The binder covered a largely helical surface of a TetR C-terminal (Proteobacteria type) domain-containing protein from Hyphomicrobiales, where hydrophobic side chains lay between polar and charged edges. It was a 64-residue minibinder of two helices joined by a loop. All structures and binding outcomes here were predicted by a model, and none was measured experimentally.

Target sequence: MLTRLGKAFVEFLCQPSGISPLRTVMSIAERMPEVGRSFYEAGPMCGITRLGAHLDAQVEARVLKIEDTEVAAAQALDSCQSTMFKPLLFNAGGAPTEERVAYVVGIAVRTFLAAYQRR

Starting binder sequence: MKKEIKSIIKQLDKVEKALDKRIEEAEEFFSKQGFDEFKEFMKEEIKNQKKFLKKVKSELKKKL

Modelled complex:
């Protein structure tokens, strides 16, 4: 489940329709912080909140042991996009292949479970 | 001043159009295997983002 969600999340993030408007919003965010805040709350924060709620359920079910599920969710989502999202944001690379996404997401999920899976 | 405001409005128009595509993509990328609640939450947040951008554009137009 986590790997499938992570892959879908990264593929969604890396679409041109997501990257291009984000560059535009970032270019005006200093002058108009309310626009920048709106994009953060509807994107990153939304994903963090929803994943965090799922992690809370896993902690309650004693599947995971996590001190701060919001931070854990944020770090999981950040690690899934490693080496792929920022290059796109800076227009410094092309869209990642499905194989690359699966590879990076796989590492992120294994790292997450190594840290938080209950023994 | 007014030239800069018109430029920002034009940029926000492009962003708003891209958000329509994002709603379609949320459906496409999250519709399978138990992601429906996440999908619907994402679509609703994007719709709220569009409403917010329309409000910002309206306020900017008052300064023209």
């Amino acid at each position: 489940m986590l790997t499938r969600l992570g892959k879908a999340f990264v593929e969604f993030l890396c679409q041109p329709s997501g990257i291009s408007p984000l560059r535009t919003v970032m270019s005006i965010a200093e002058r108009m912080p309310e626009v920048g805040r709106s994009f953060y709350e509807a994107g990153p924060m939304c994903g963090i909140t929803r994943l965090g709620a799922h992690l809370d359920a896993q902690v309650e079910a004693r599947v995971l042991k996590i001190e701060d599920t919001e931070v854990a969710a944020a770090q999981a989502l950040d690690s899934c996009q490693s080496t792929m999202f920022k290059p796109l944001l800076f227009n410094a690379g092309g869209a990642p292949t499905e194989e690359r996404v699966a590879y990076v997401v796989g590492i992120a999920v294994r790292t997450f479970l190594a840290a938080y899976q209950r023994r | 001043m007014k030239k800069e405001i018109k430029s920002i409005i034009k940029q926000l128009d492009k962003v708003e159009k891209a958000l329509d595509k994002r709603i379609e993509e949320a459906e496409e990328f999250f519709s399978k295997q138990g992601f429906d609640e996440f999908k619907e939450f994402m679509k609703e947040e994007i719709k709220n983002q569009k409403k917010f951008l329309k409000k910002v554009k309206s306020e900017l137009k008052k300064k023209l």

The binder's first helix ran from target Arg31 past Ile28 and Pro21 to Phe12. Its loop lay by target Arg4 and Leu5, and its second helix returned from target Arg50 past Phe39 to Met32. Each round edited the working design, the best binder so far, and was compared with it.

Round 1 made R22F in the first helix, where the arginine had packed against target Phe12, Ser17 and Gly18 and hydrogen-bonded to the Phe12 backbone. The variant was predicted to bind more weakly. Phenylalanine reached the same residues but could not donate the hydrogen bond, which probably accounted for the loss.

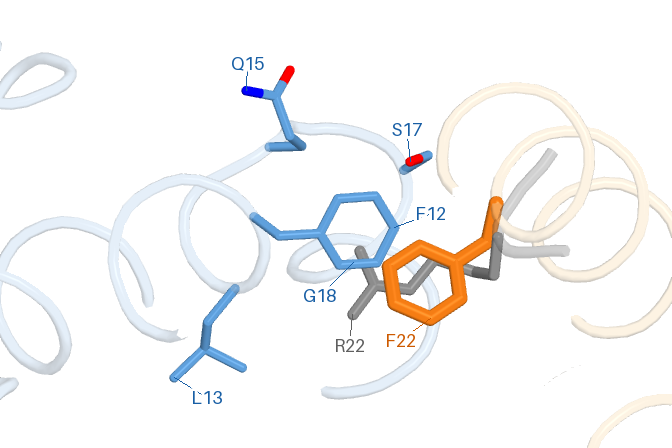
R22F is shown with target Phe12, Leu13, Gln15, Ser17 and Gly18, with the old side chain gray, the new one orange and target residues blue. In every panel, a dashed line is a polar contact in that particular model; a bond that most other predictions lack is treated as absent in the text.

Round 2 combined A26L and F52Y. Binder Ala26 had touched target Phe12, while binder Phe52, in the second helix, had lain on target Glu34, Val35 and Ser38. Predicted binding was essentially unchanged, and neither edit was kept. The leucine still met Phe12 and the tyrosine lost Val35, so the added bulk found no new partner.

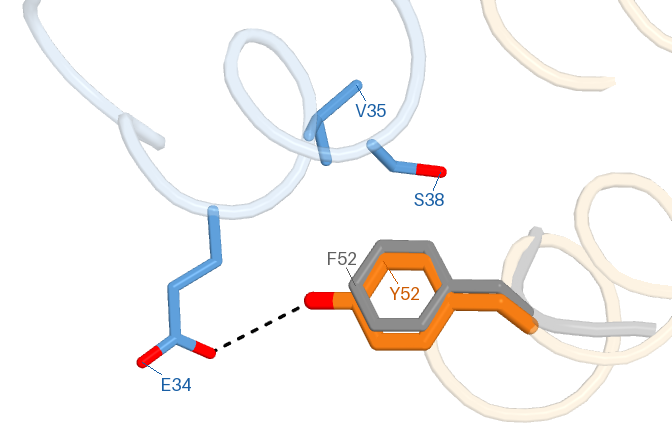
F52Y is shown with target Glu34, Val35 and Ser38.

In round 3, Q49S and V56F altered the second helix. The glutamine had rested on target Phe39 and Ala42, and the valine had only grazed target Met32 and Val35. The model found no clear difference, so the working design stood. Serine hydrogen-bonded to target Ser38, and phenylalanine covered target Met32, Glu34 and Val35, perhaps offsetting the glutamine's lost packing.

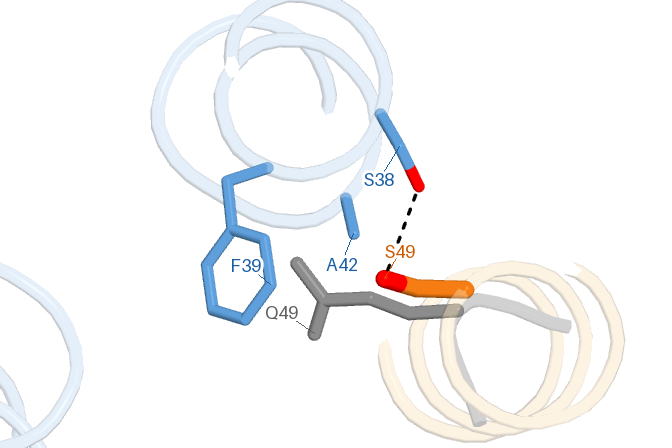
Q49S is shown with target Ser38, Phe39 and Ala42.

Round 4 introduced L12D at a first-helix leucine that had packed against target Ile28. By the model, this variant was far less likely to bind. It could not be placed reliably on the target, plausibly because burying a carboxylate against a hydrophobic patch strips away its water without supplying a partner.

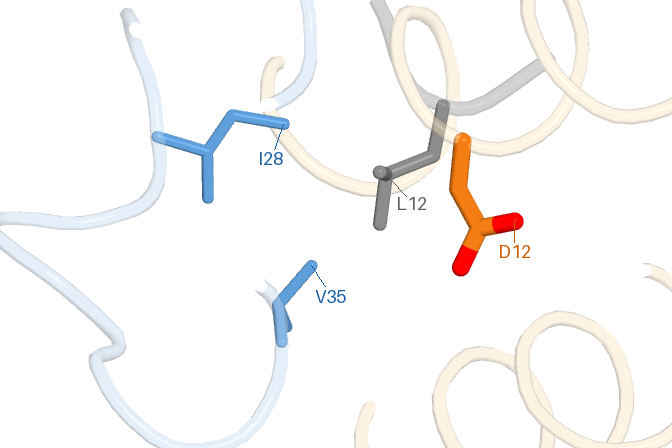
L12D is shown with target Ile28 and Val35.

Round 5 tested K21N, replacing a first-helix lysine that had leaned on target Ser17. The edit was computed to be favorable and entered the working design. Asparagine itself had no steady target contact. Elsewhere, binder Gln11 gained packing on target Ile28 and a hydrogen bond to target Arg31, while binder Val15 and Leu19 eased away from target Phe39. A small shift in seating may have helped, but the contacts gave no clear explanation.

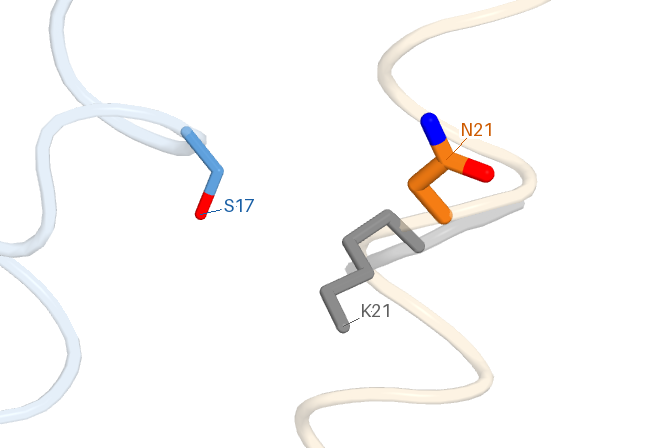
K21N is shown with target Ser17.

Round 6 made M42Y in the second helix, where methionine had sat against target Phe12. The result was a predicted loss. Tyrosine kept that contact, but binder Ile46 lost its own contact with the same ring. A rigid aromatic group probably crowded a space that flexible methionine could share.

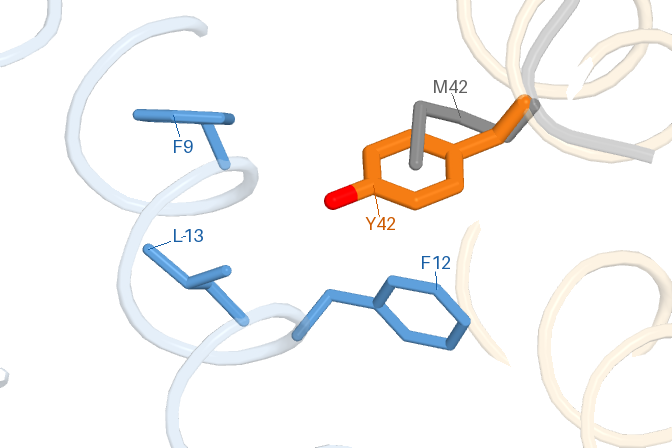
M42Y is shown with target Phe9, Phe12 and Leu13.

In round 7, A18Y enlarged a first-helix alanine that had faced target Pro21. Binding was predicted to weaken. Although tyrosine spread across target Ser17, Ser20 and Pro21, binder Arg22 lost the hydrogen bonds it made to target Gln15 and Ser17 in the working design. The ring seemed to gain surface at its neighbor's expense.

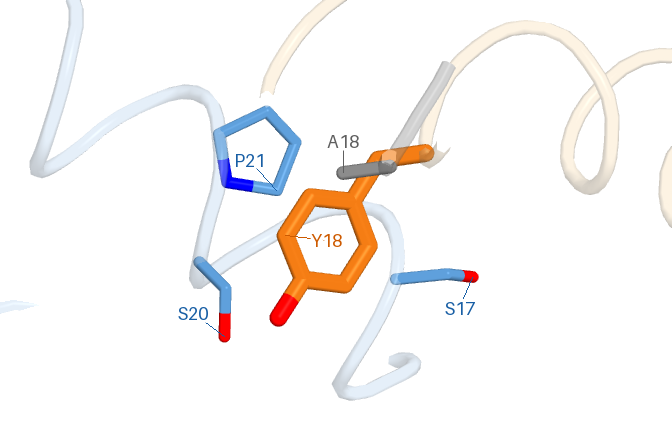
A18Y is shown with target Ser17, Ser20 and Pro21.

Round 8 paired F29L with F30W near the end of the first helix, where both phenylalanines had packed on target Ala8 and Phe12. The pair was computed to be unfavorable. Leucine met target Glu11 and Phe12, and tryptophan extended its position's reach to target Leu5 and Phe9. Binder Arg22 again lost its bonds to target Gln15 and Ser17, suggesting a displaced helix, though neither edit could be singled out.

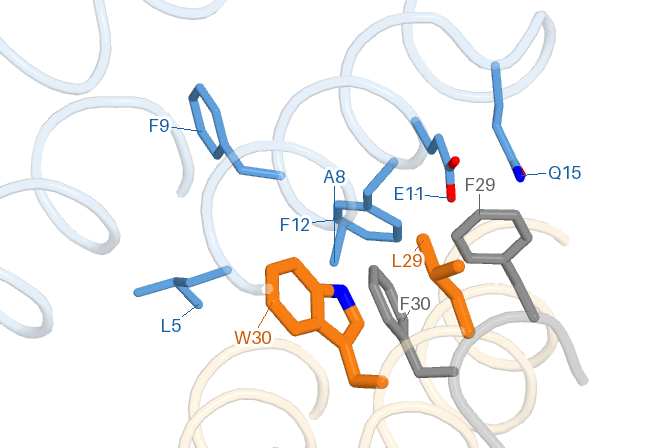
F30W and F29L are shown with target Leu5, Ala8, Phe9, Glu11, Phe12 and Gln15.

Round 9 brought L19S and R22M together. The leucine had brushed target Phe39, and the arginine had packed by target Gly18 and hydrogen-bonded to target Gln15, Ser17 and the Phe12 backbone. A large predicted loss followed. Serine made no steady contact, and methionine touched only target Ser17. Losing the polar network probably mattered, as in round 1, but serine might also have loosened the binder's helix.

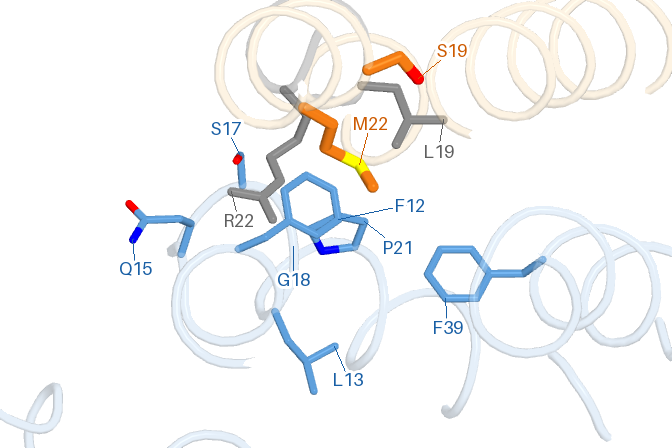
R22M and L19S are shown with target Phe12, Leu13, Gln15, Ser17, Gly18, Pro21 and Phe39.

Round 10 made F38M and E59R at opposite ends of the second helix. The phenylalanine had by then been resting on target Leu5 and Phe9, and the glutamate had had no lasting partner. The variant was predicted to bind more tightly, and both edits were carried forward. Methionine preserved the packing, while arginine formed a salt bridge with target Glu34. A more adaptable side chain, a complementary charge or both could have contributed.

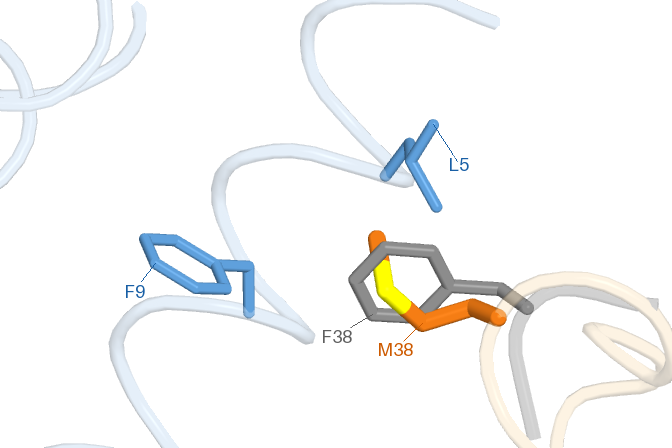
F38M is shown with target Leu5 and Phe9.

Round 11 combined F35L in the loop with R59I. The phenylalanine had covered target Arg4, Leu5 and Ala8, and the arginine had paired with target Glu34. Computed binding stayed level, and the edits were set aside. Leucine retained Arg4 and Leu5, whereas isoleucine had no steady contact. The salt bridge therefore appeared dispensable, at least in this combination.

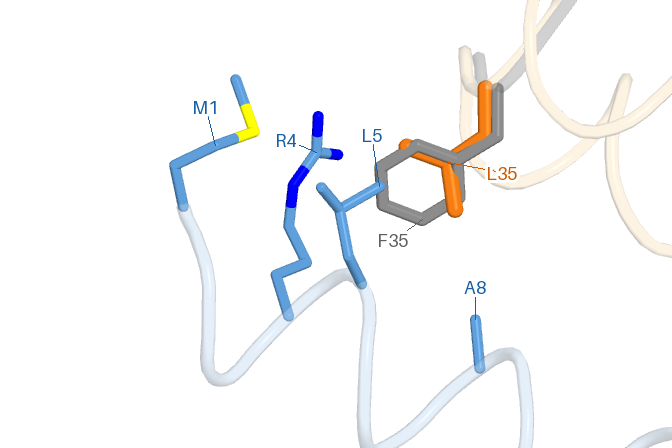
F35L is shown with target Met1, Arg4, Leu5 and Ala8.

In round 12, I46K replaced a second-helix isoleucine that had packed against target Phe12. The model judged the variant much less likely to bind and found no dependable arrangement for the complex. Lysine presumably forced a charge into the hydrophobic cluster around that ring.

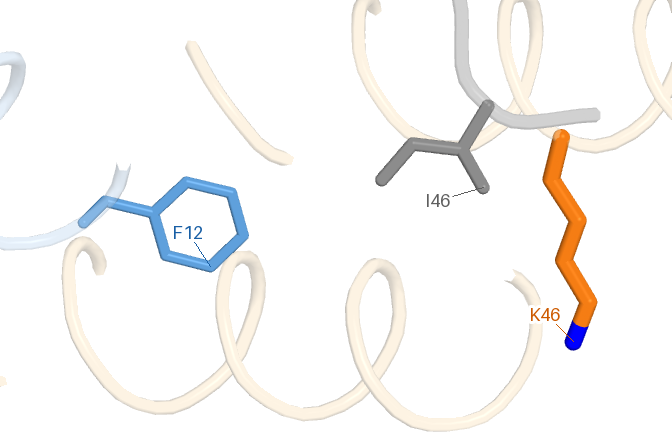
I46K is shown with target Phe12, the variant laid onto the earlier design's pose.

Round 13 tested R22N with E44Y. The arginine had held its network around target Phe12, Gln15, Ser17 and Gly18, and the second-helix glutamate had formed a salt bridge with target Arg50. Predicted binding was much weaker. Asparagine still touched Phe12 and bonded to Ser17, but seemed too short to complete the network, and tyrosine found no stable partner. The two edits' shares could not be separated.

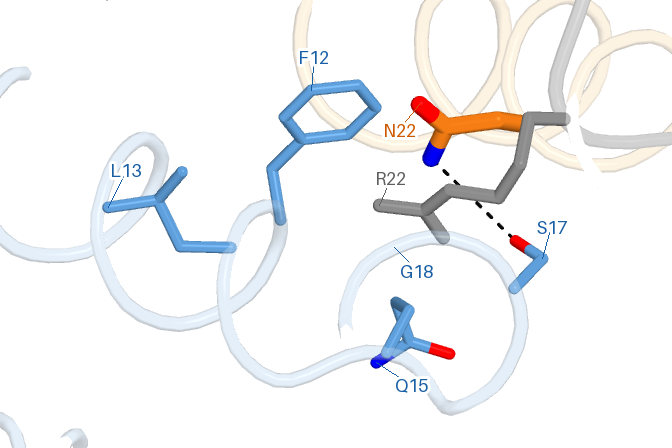
R22N is shown with target Phe12, Leu13, Gln15, Ser17 and Gly18.

Round 14 introduced Q11P and F52L. The first-helix glutamine had packed on target Ile28 and hydrogen-bonded to target Arg31, and the phenylalanine had touched target Ser38. There was no appreciable predicted change, and neither edit was adopted. Both replacements kept the packing. Proline usually strains a helix and could not make the hydrogen bond, but binder Ser7 bonded to target Arg31 instead, possibly compensating.

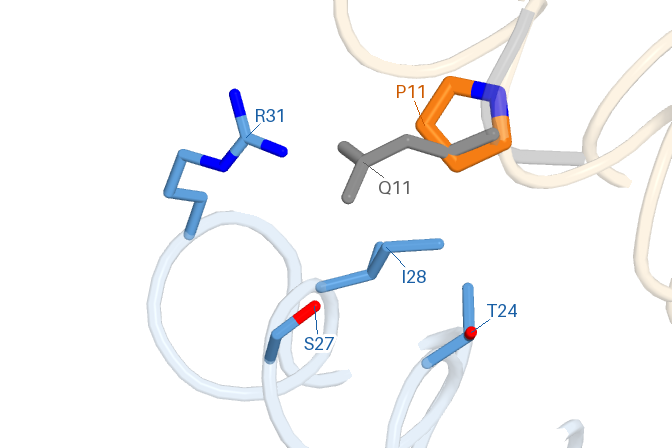
Q11P is shown with target Thr24, Ser27, Ile28 and Arg31.

Round 15 made E45I and V56I in the second helix. The glutamate had lain over target Gly43, and the valine had skimmed target Met32, Glu34 and Val35. Together they gave a predicted gain and joined the working design. Binder Ile45 packed on target Gly43 and Cys46, and binder Ile56 settled against target Glu34 and Val35. The backbone of binder Gly34 also bonded to target Arg4. Closer nonpolar packing was a likely cause, though neither edit was tested alone.

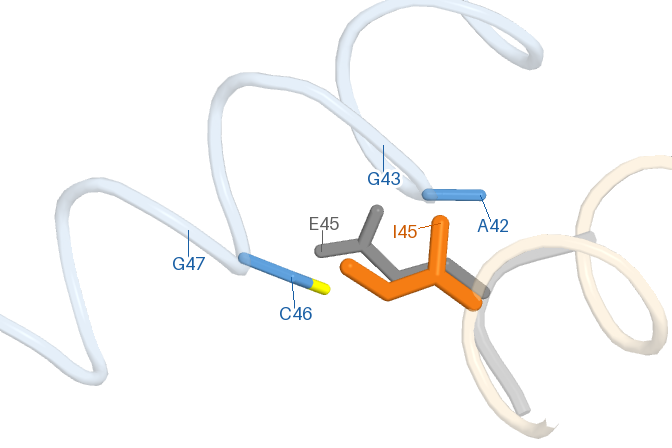
E45I is shown with target Ala42, Gly43, Cys46 and Gly47.

Round 16 paired Q11E with F29Y. The glutamine had contacted target Thr24, Ile28 and Arg31, and the phenylalanine had covered target Ala8, Glu11 and Phe12. The variant was about as likely to bind, by the model, and was not retained. Glutamate formed a salt bridge with target Arg31, and tyrosine kept the ring's packing while bonding to target Glu11. Such polar pairs may gain little where water competes for them.

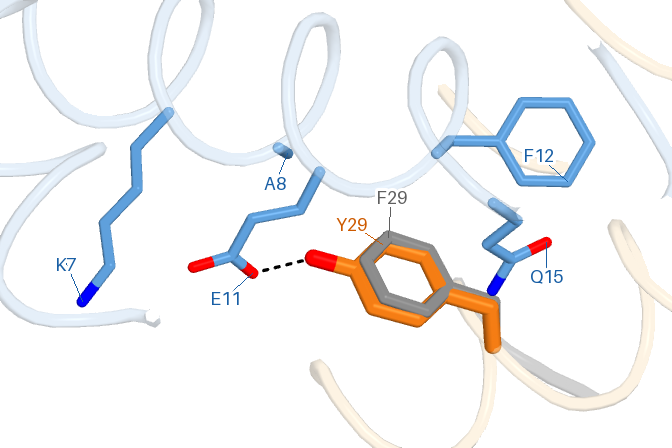
F29Y is shown with target Lys7, Ala8, Glu11, Phe12 and Gln15.

Round 17 examined Q11E alone, again replacing the glutamine that had packed on target Thr24 and Ile28 and bonded to target Arg31. The edit was computed to be neutral and was left out. Glutamate kept Ile28, lost Thr24 and made the salt bridge, apparently an even exchange. This implied that F29Y had also had little effect.

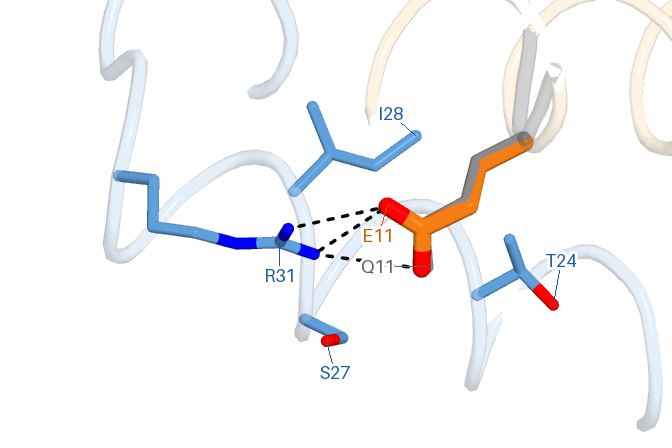
Q11E is shown with target Thr24, Ser27, Ile28 and Arg31.

In round 18, I45L changed the isoleucine that had covered target Gly43 and Cys46. Predicted binding held steady, and isoleucine stayed. Leucine lay on target Ala42 and Gly43 instead, suggesting that this shallow patch accepted either branching pattern.

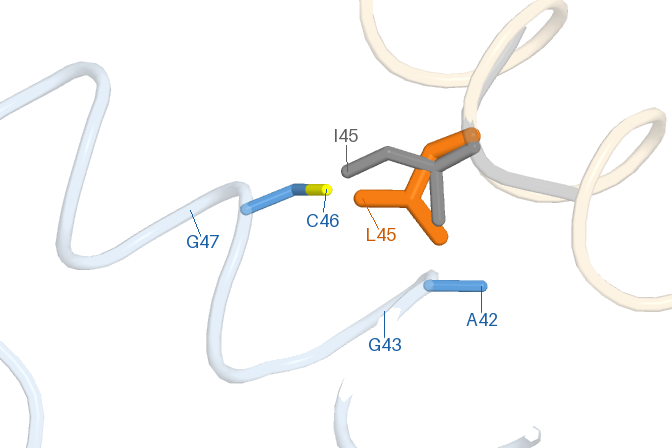
I45L is shown with target Ala42, Gly43, Cys46 and Gly47.

Round 19 combined R22M and M42F. The arginine had hydrogen-bonded to target Gln15, Ser17 and the Phe12 backbone, and the methionine had packed on the Phe12 ring. The pair was predicted to bind more weakly. Binder Met22 merely touched target Ser17 and Gly18. Binder Phe42 reached target Phe9 and Phe12, but binder Met38 and Ile46 lost their respective contacts with those rings. Missing hydrogen bonds and aromatic crowding could both have contributed, echoing rounds 1 and 6.

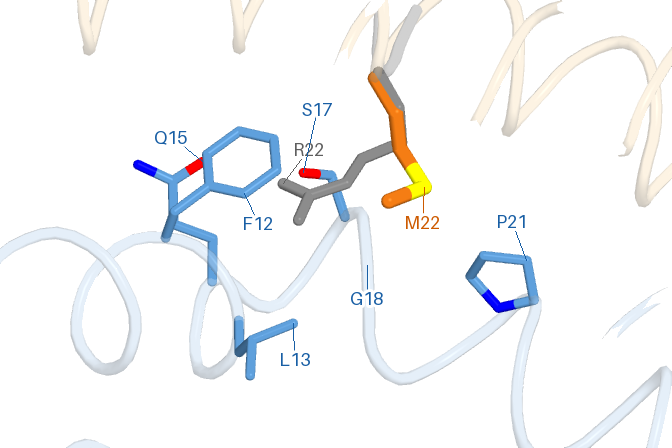
R22M is shown with target Phe12, Leu13, Gln15, Ser17, Gly18 and Pro21.

The best design overall emerged from round 15 and carried K21N, F38M, E45I, V56I and E59R. It was far more likely to bind than the starting design, by the model, and its interface was predicted with confidence.

Final binder sequence: MKKEIKSIIKQLDKVEKALDNRIEEAEEFFSKQGFDEMKEFMKEIIKNQKKFLKKIKSRLKKKL

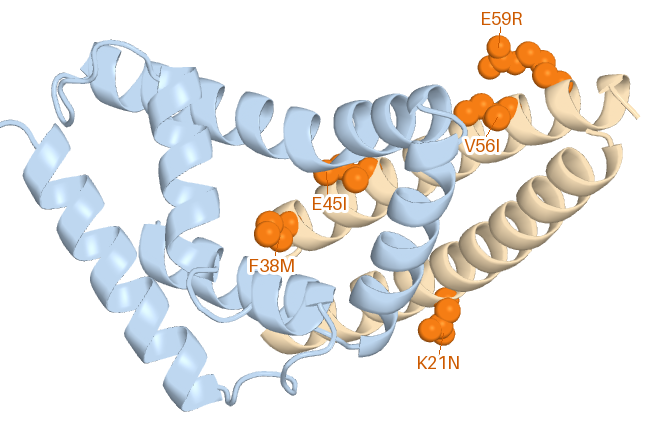
The final complex is shown with the target pale blue, the binder pale orange and the side chains that differ from the start as orange spheres.

The predictions favored a hydrophobic cluster around target Phe12, built from binder Ala26, Phe29, Phe30, Met42 and Ile46, with binder Leu12 covering target Ile28 and Val35. Beside the cluster they favored arginine at binder position 22, long enough to hydrogen-bond to target Gln15, Ser17 and the Phe12 backbone. Every variant lacking it was predicted to bind more weakly. A small residue suited binder position 18, and flexible methionine suited position 42. Medium-sized nonpolar side chains at binder positions 38, 45 and 56 accompanied predicted gains, although only in paired edits, and asparagine was preferred to lysine at position 21 for unclear reasons.

Binder positions 11, 35, 52 and 59 appeared tolerant, and additional polar pairing at the edges brought no clear benefit on its own. The predictions argued against charge at binder positions 12 and 46, aromatic bulk at positions 18 and 42, and any extra packing obtained at the cost of binder Arg22's hydrogen bonds.